Interviewer: The target is a haloacid dehalogenase from Actinomycetota.

Target sequence: MTTNKRALILDFDGTIIDTESPAYESTARIWTDYGVEFPTDWWLKGMGTDRKSTWVQELENRLGGVIDQDSVMGERQRIKNQLTEEQPVLPGVIELLDAAEQRGIATAIGSSSPHSWVDHHLKRVGLYERFSYVVCRDDVGGVSKPAPDVFLRALELLKVEAGSAAVVEDSPNGLKAALAAGIRTVVVPNPLVESLNFSGAFARYKSLDVLPAGELLDLVFGELN

Starting binder sequence: SLEEVRALSPEQQQELLASIRQIRRAADREAATPAGAGDPAIIEFLARMDDLEDEQEGNGLPFLAQASEAVRRYRRRRAR

The predicted pose of the binder on its target:
Amino acid sequence: MTTNKRALILDFDGTIIDTESPAYESTARIWTDYGVEFPTDWWLKGMGTDRKSTWVQELENRLGGVIDQDSVMGERQRIKNQLTEEQPVLPGVIELLDAAEQRGIATAIGSSSPHSWVDHHLKRVGLYERFSYVVCRDDVGGVSKPAPDVFLRALELLKVEAGSAAVVEDSPNGLKAALAAGIRTVVVPNPLVESLNFSGAFARYKSLDVLPAGELLDLVFGELN
Amino acid sequence: SLEEVRALSPEQQQELLASIRQIRRAADREAATPAGAGDPAIIEFLARMDDLEDEQEGNGLPFLAQASEAVRRYRRRRAR
Repeated sequence: MTTNKRALILDFDGTIIDTESPAYESTARIWTDYGVEFPTDWWLKGMGTDRKSTWVQELENRLGGVIDQDSVMGERQRIKNQLTEEQPVLPGVIELLDAAEQRGIATAIGSSSPHSWVDHHLKRVGLYERFSYVVCRDDVGGVSKPAPDVFLRALELLKVEAGSAAVVEDSPNGLKAALAAGIRTVVVPNPLVESLNFSGAFARYKSLDVLPAGELLDLVFGELN
Repeated sequence: SLEEVRALSPEQQQELLASIRQIRRAADREAATPAGAGDPAIIEFLARMDDLEDEQEGNGLPFLAQASEAVRRYRRRRAR
């Protein structure tokens, strides 16, 4: 029984650090700077739907004139980066990593973001060295969730069977990716997407700190015996 | 445009998607360097691509049309 290795694979954006609030707030500030009320319902409705225009094109349309979209995108990204630098590790994450370590459960990251983004913020918050592997979209040919590629690559690197792994995710596309990889998945939806469909999740929590981390691991890995 | 993408065969759509992914991979690699991390054209291109994936599933006709436009903007910026 010494060969039954287990793994916990965590998403990064919205799971380790809240990166969705900076995306929302940075965009909203741009709209305010132009004197246009930010269309919150339009923004939220567009998540996972057949949207005909980007937010910057929508801003241009509502202004009734041409804007320098490239400059606007650059300024928005500057604000987003500033806000993201202020984001702490989300509640319960460190406790979950500690509990996994105590149980000999290997940990890894599976992210649709590039290494330049993920590695920077993991180092900033002191968690980079906690993961055996950090798998990003540049490791899988640029393929993003809901395709399972980052999770399959993590399983391969960890040398763990899908049935012996669990994923923590915050998004419907991330859940779809993990399920397509055959991995049971705990979801902790960020507040902006809380109303979306998470069918197929093993469990859903408002936050990772709503129950003891060891209890969560015992449930997801079936150690109730 | 959406009209142009609709006119493509399924094979042509897959070729377009592969091309877009290749260009994004190259931009990701450049962004990992000190010079590329500060390049406004790379920053703005990658931001547009990130927004598109957050807003759309990444393989539909609206995505292909808008990602192609992002690539065209990026190439124009880089050619200058």

Designer: All the structures and binding outcomes here are computed predictions, with nothing measured in an assay.

Interviewer: The binder's E55, in helix 4, rests against the target's R51. Is the E55F candidate a weaker or stronger partner for the target?

Designer: Weaker, by prediction, so the starting design remains the parent. The candidate has no reliable placement on the target, leaving no new contacts to read. Presumably an aromatic ring is a poor substitute for an acid beside a positively charged arginine.

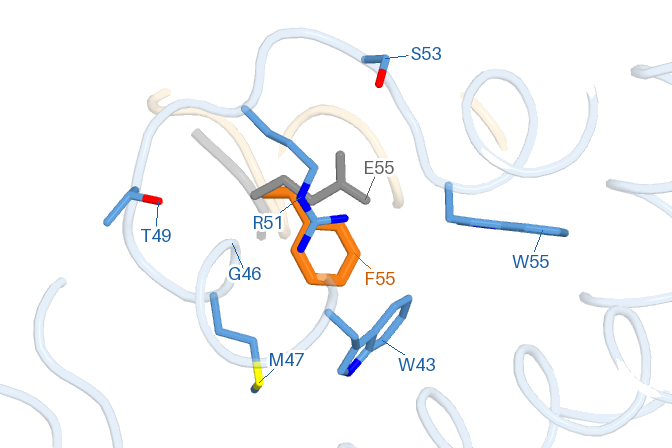
E55F, with the old side chain gray, the new one orange and target residues, including W43, M47, R51 and W55, blue. Only one of the repeated predictions is pictured each time, with dashes for its possible hydrogen bonds; the text follows the consensus of the predictions, so the two can differ.

Interviewer: In helix 2, the binder's R25 touches the target's G141 and hydrogen-bonds to its backbone. With R25Y, does the binder hold on any differently?

Designer: Yes, it is predicted to hold on better, and this becomes the parent. Y25 gives up the hydrogen bond but lies against the target's D138, G141 and G142. Elsewhere, binder R24 gains a hydrogen bond to target S144. Glycines leave their backbone exposed, so covering that surface may be worth more than one polar bond.

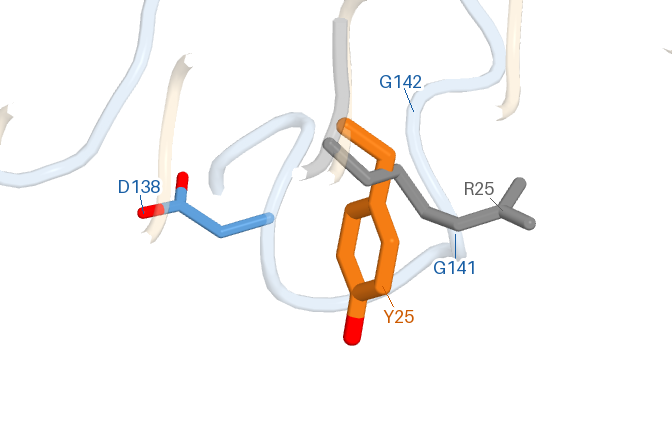
R25Y beside the target's D138, G141 and G142.

Interviewer: The binder's Q66, in helix 5, hydrogen-bonds to the target's backbone at R51 and K52. Would Q66N be a step backward?

Designer: Yes, predicted binding worsens sharply, and no dependable bound arrangement emerges. Asparagine has the same amide on a side chain one carbon shorter, so it probably cannot reach that backbone.

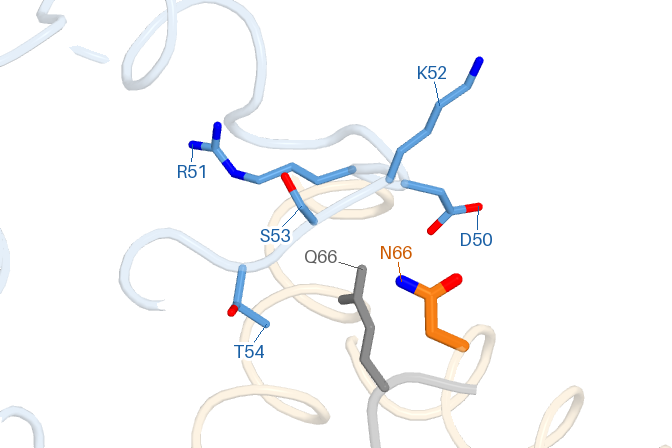
Q66N overlaid on the parent's pose, near the target's R51, K52 and S53.

Interviewer: In this parent, E55 forms a salt bridge with the target's R51 and a backbone-to-backbone hydrogen bond with its G48. Would E55D be an upgrade?

Designer: No, the prediction is more of a wash, and E55 stays. D55 keeps the salt bridge and leans on R51, while its backbone bond moves to the target's T49. The negative charge seems to matter more than the length.

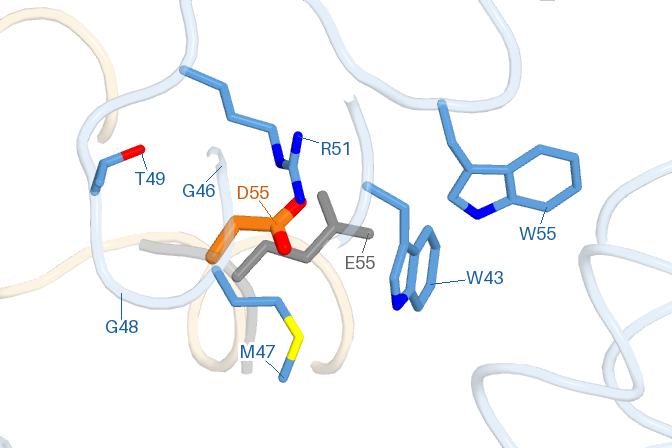
E55D with the target's G48, T49 and R51.

Interviewer: The binder's R21, in helix 2, lies against the target's V143. Could R21Y cost the binder some grip?

Designer: Yes, the modelled grip loosens a great deal. Y21 hydrogen-bonds to the target's R137 and touches it and G142, but the binder shifts. Despite some fresh contacts elsewhere, its R24 parts from the target's R137 and S144. The rigid ring may fit only by disturbing a better arrangement.

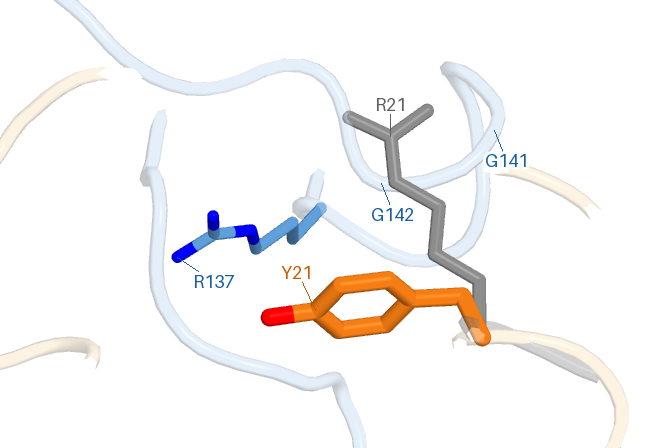
R21Y near the target's R137, G141 and G142, with the parent overlaid on the candidate's pose.

Interviewer: Q56, in a binder loop, only grazes the target's T49, R51 and N173. Does Q56K make a weaker or stronger partner?

Designer: Apparently neither, going by the prediction, so the parent stands. K56 settles against the target's G48, but its charge finds no salt bridge, which may be why little changes.

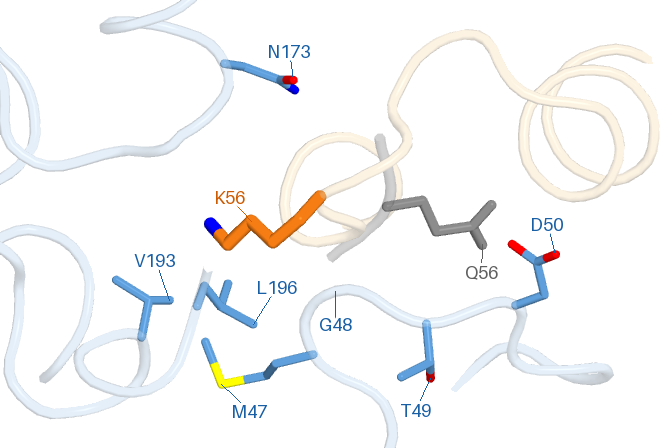
Q56K among the target's G48, T49, D50 and N173.

Interviewer: The binder's L52, in helix 4, just brushes the target's T54. If we swap in L52M, does the hold change?

Designer: Not really; the computed hold is as before, and leucine stays. M52 makes fuller contact with T54, but exchanging similarly sized hydrophobic side chains at so small a contact probably offers little.

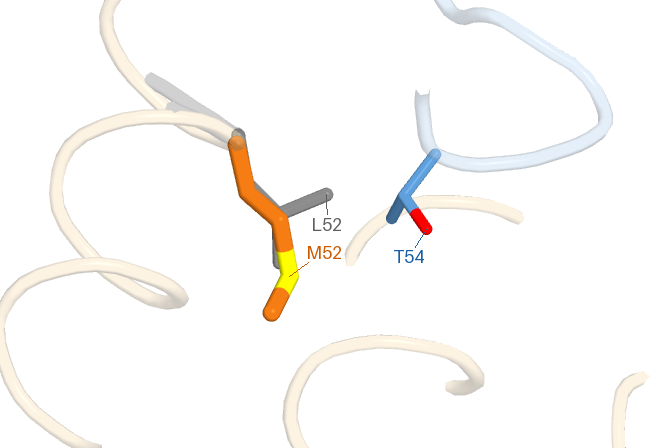
L52M next to the target's T54.

Interviewer: On the same helix, E44 sits against the target's D70, M73 and G74, with its negative charge near that of D70. Would E44S set the binder back?

Designer: No, it is a predicted step forward, and the parent now carries R25Y+E44S. S44 touches D70 and hydrogen-bonds to it, though the M73 and G74 contacts go, as does the bond from binder R24 to target S144. The likely benefit is that a compact hydrogen-bond donor replaces a repelling charge.

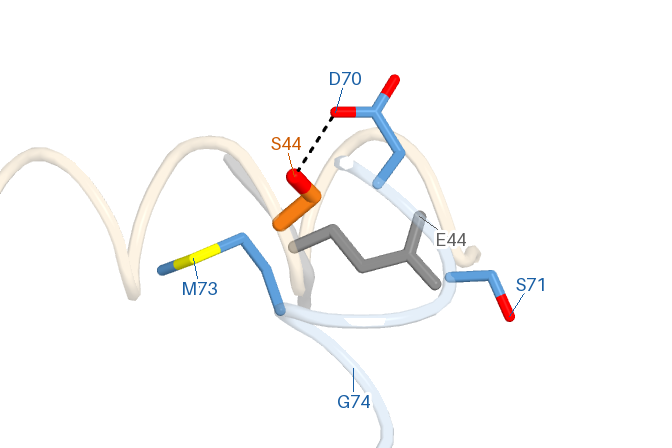
E44S facing the target's D70, M73 and G74.

Interviewer: A turn along, the binder's A47 touches the target's Q77. Suppose someone swaps in A47W. Is that an upgrade?

Designer: No, it is modelled as a downgrade. W47 spreads over the target's M73, G74 and Q77, but other contacts disappear, including binder I43 against target Q77 and a backbone hydrogen bond from binder Q56 to target N173. The large ring may wedge apart surfaces that alanine lets sit close.

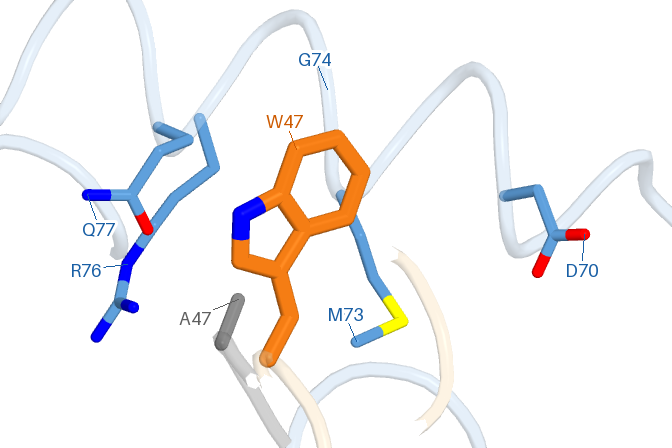
A47W alongside the target's M73, G74 and Q77.

Interviewer: The binder's A31, in helix 2, has no consistent contact with the target. Could A31Y loosen the grip?

Designer: No, the expected grip stays as before, and the mutation is not kept. Y31 only skims the target's S116, probably too lightly to matter. Additions elsewhere, such as binder E57 meeting target K176, bring no evident benefit.

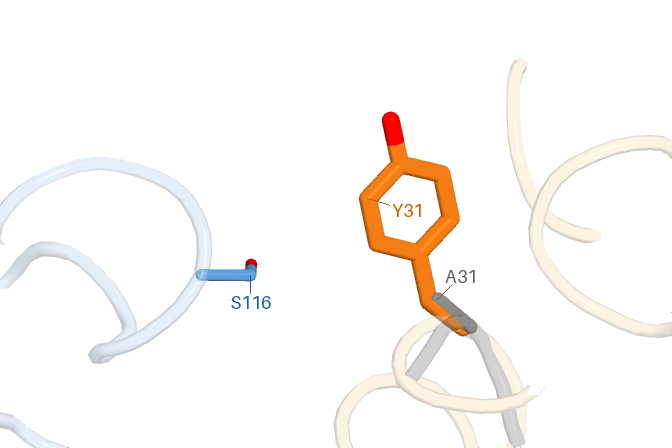
A31Y near the target's S116.

Interviewer: With S44 in the parent, E55 still pairs with the target's R51 and bonds to the backbone of its G48. Is E55D weaker or stronger in this setting?

Designer: Neither, the prediction suggests, so E55 remains. D55 retains the salt bridge, and its backbone bonds to both G48 and T49 of the target. Binder R24 also regains its bond to target S144. Either acid appears to serve here.

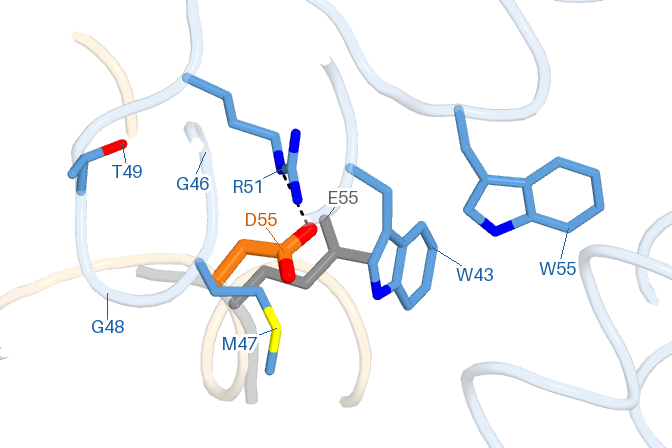
E55D amid the target's M47, G48, T49 and R51.

Interviewer: The binder's D54, in helix 4, forms a salt bridge with the target's K80 but also sits near its negatively charged E20. Does D54N hold on any differently?

Designer: Not really; the predicted hold is about the same, and the parent is unchanged. N54 makes only glancing contact with the target's E20 and M47. Removing the charge ends both an attraction and a repulsion, which may cancel out.

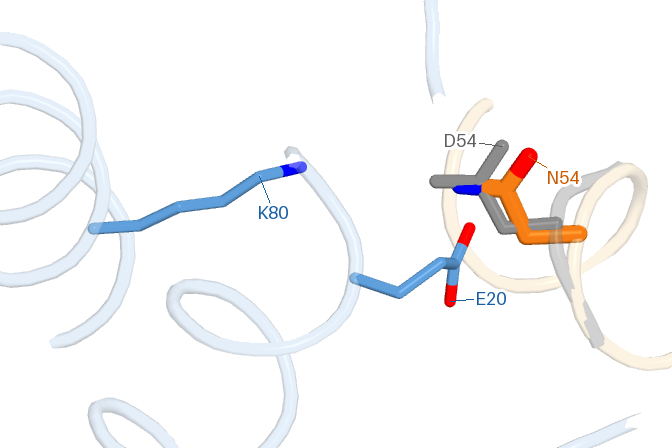
D54N with the target's E20 and K80.

Interviewer: The parent's Q66 now hydrogen-bonds to the target's backbone at R51. Would Q66H be a step backward?

Designer: No, in the prediction it is more like standing still, and glutamine stays. H66 preserves that bond and also touches the target's S53. Histidine can place a donor farther out than asparagine can, which supports the idea that reach matters.

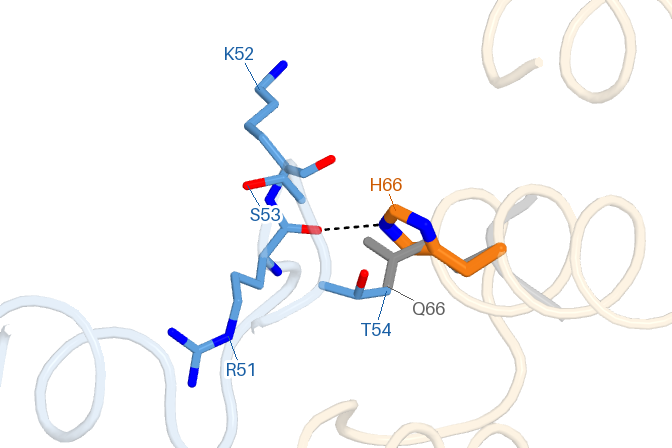
Q66H beside the target's R51, K52 and S53.

Interviewer: The binder's Y25 covers the target's D138, G141 and G142. Suppose we swap in Y25L. Would that be an upgrade?

Designer: Yes, a predicted upgrade, and it becomes the parent. L25 keeps those contacts and adds the target's R137. Nearby, binder R21 now meets target G142, and binder D28 meets target P114. Tyrosine's advantage over arginine probably comes from packing, which the smaller leucine supplies while letting helix 2 sit more snugly.

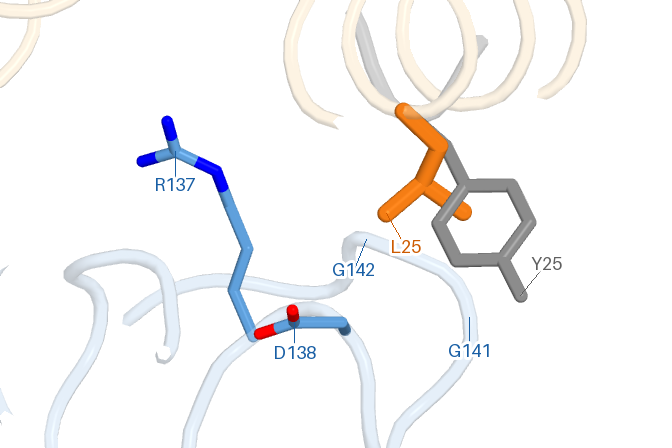
Y25L against the target's R137, D138, G141 and G142.

Interviewer: The binder's I43, in helix 4, leans on the target's Q77. Could I43T cost some grip?

Designer: No, the computed grip is much the same, and I43 is retained. T43 loses the Q77 contact and scarcely reaches the target's G74, suggesting that isoleucine's packing here contributes little.

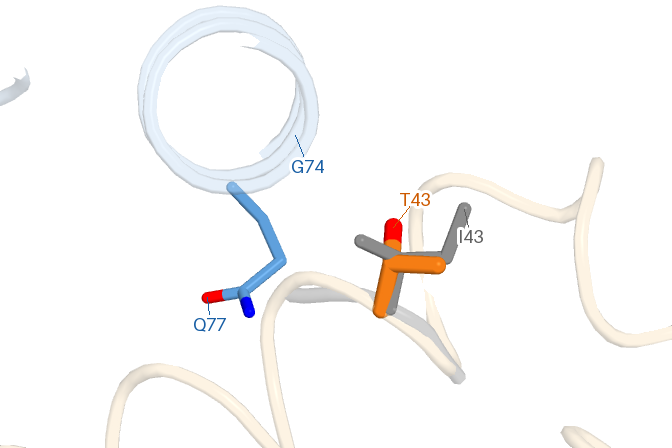
I43T near the target's G74 and Q77.

Interviewer: The binder's S44 touches the target's D70 and hydrogen-bonds to it. Is S44N a weaker or stronger partner?

Designer: Weaker, according to the prediction, so serine stays. N44 makes the same contacts, so they do not explain the drop. Farther off, backbone hydrogen bonds vanish between binder E55 and target G48, and between binder G58 and target N173. Perhaps the larger side chain nudges helix 4 and the loop beyond it.

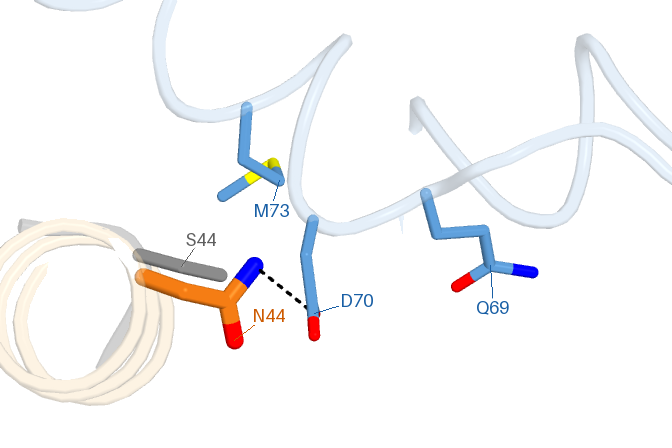
S44N with the target's Q69, D70 and M73.

Interviewer: Which candidate comes out best overall?

Designer: The one carrying R25L+E44S relative to the start. It is predicted to bind far better than the starting design, with a confidently modelled interface.

Its sequence is: SLEEVRALSPEQQQELLASIRQIRLAADREAATPAGAGDPAIISFLARMDDLEDEQEGNGLPFLAQASEAVRRYRRRRAR

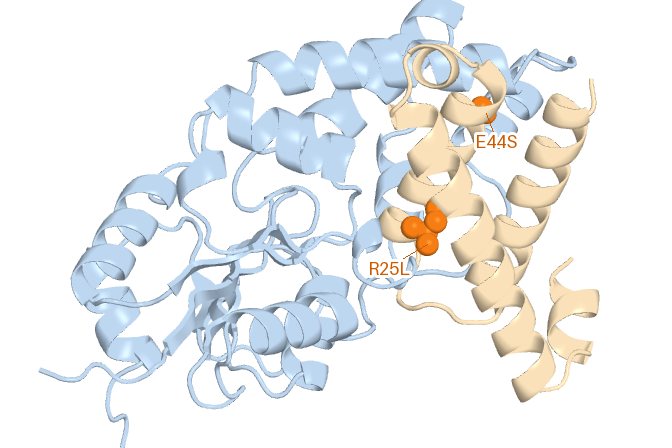
The whole final complex, with the target pale blue, the binder pale orange and the R25L+E44S side chains as orange spheres.

Interviewer: What does this target want from a binder?

Designer: On helix 2, the predictions favor an uncharged packing residue at binder position 25, against the target's R137, D138, G141 and G142. Leucine does best, then tyrosine, then arginine. Around it, binder R21 rests on target G142 and V143, and binder D28 pairs with target R137.

On helix 4, they favor a small hydrogen-bond donor at 44 facing the target's D70, a small side chain at 47, and either acid at 55 near the target's R51. The binder's R48, R73 and R77 also form salt bridges with target D70, and its D50 and D51 with target R137 and R76 respectively, though no candidate tests these. On helix 5, position 66 seems to need a donor that reaches the target's R51 backbone, such as glutamine or histidine.

The predictions disfavor large aromatic rings at binder positions 21, 47 and 55, glutamate or asparagine at 44, and the shorter amide at 66. Changes at lightly engaged positions such as 31, 52 and 56 make little difference. Extra contacts at one residue appear to help only when the rest of the interface stays seated.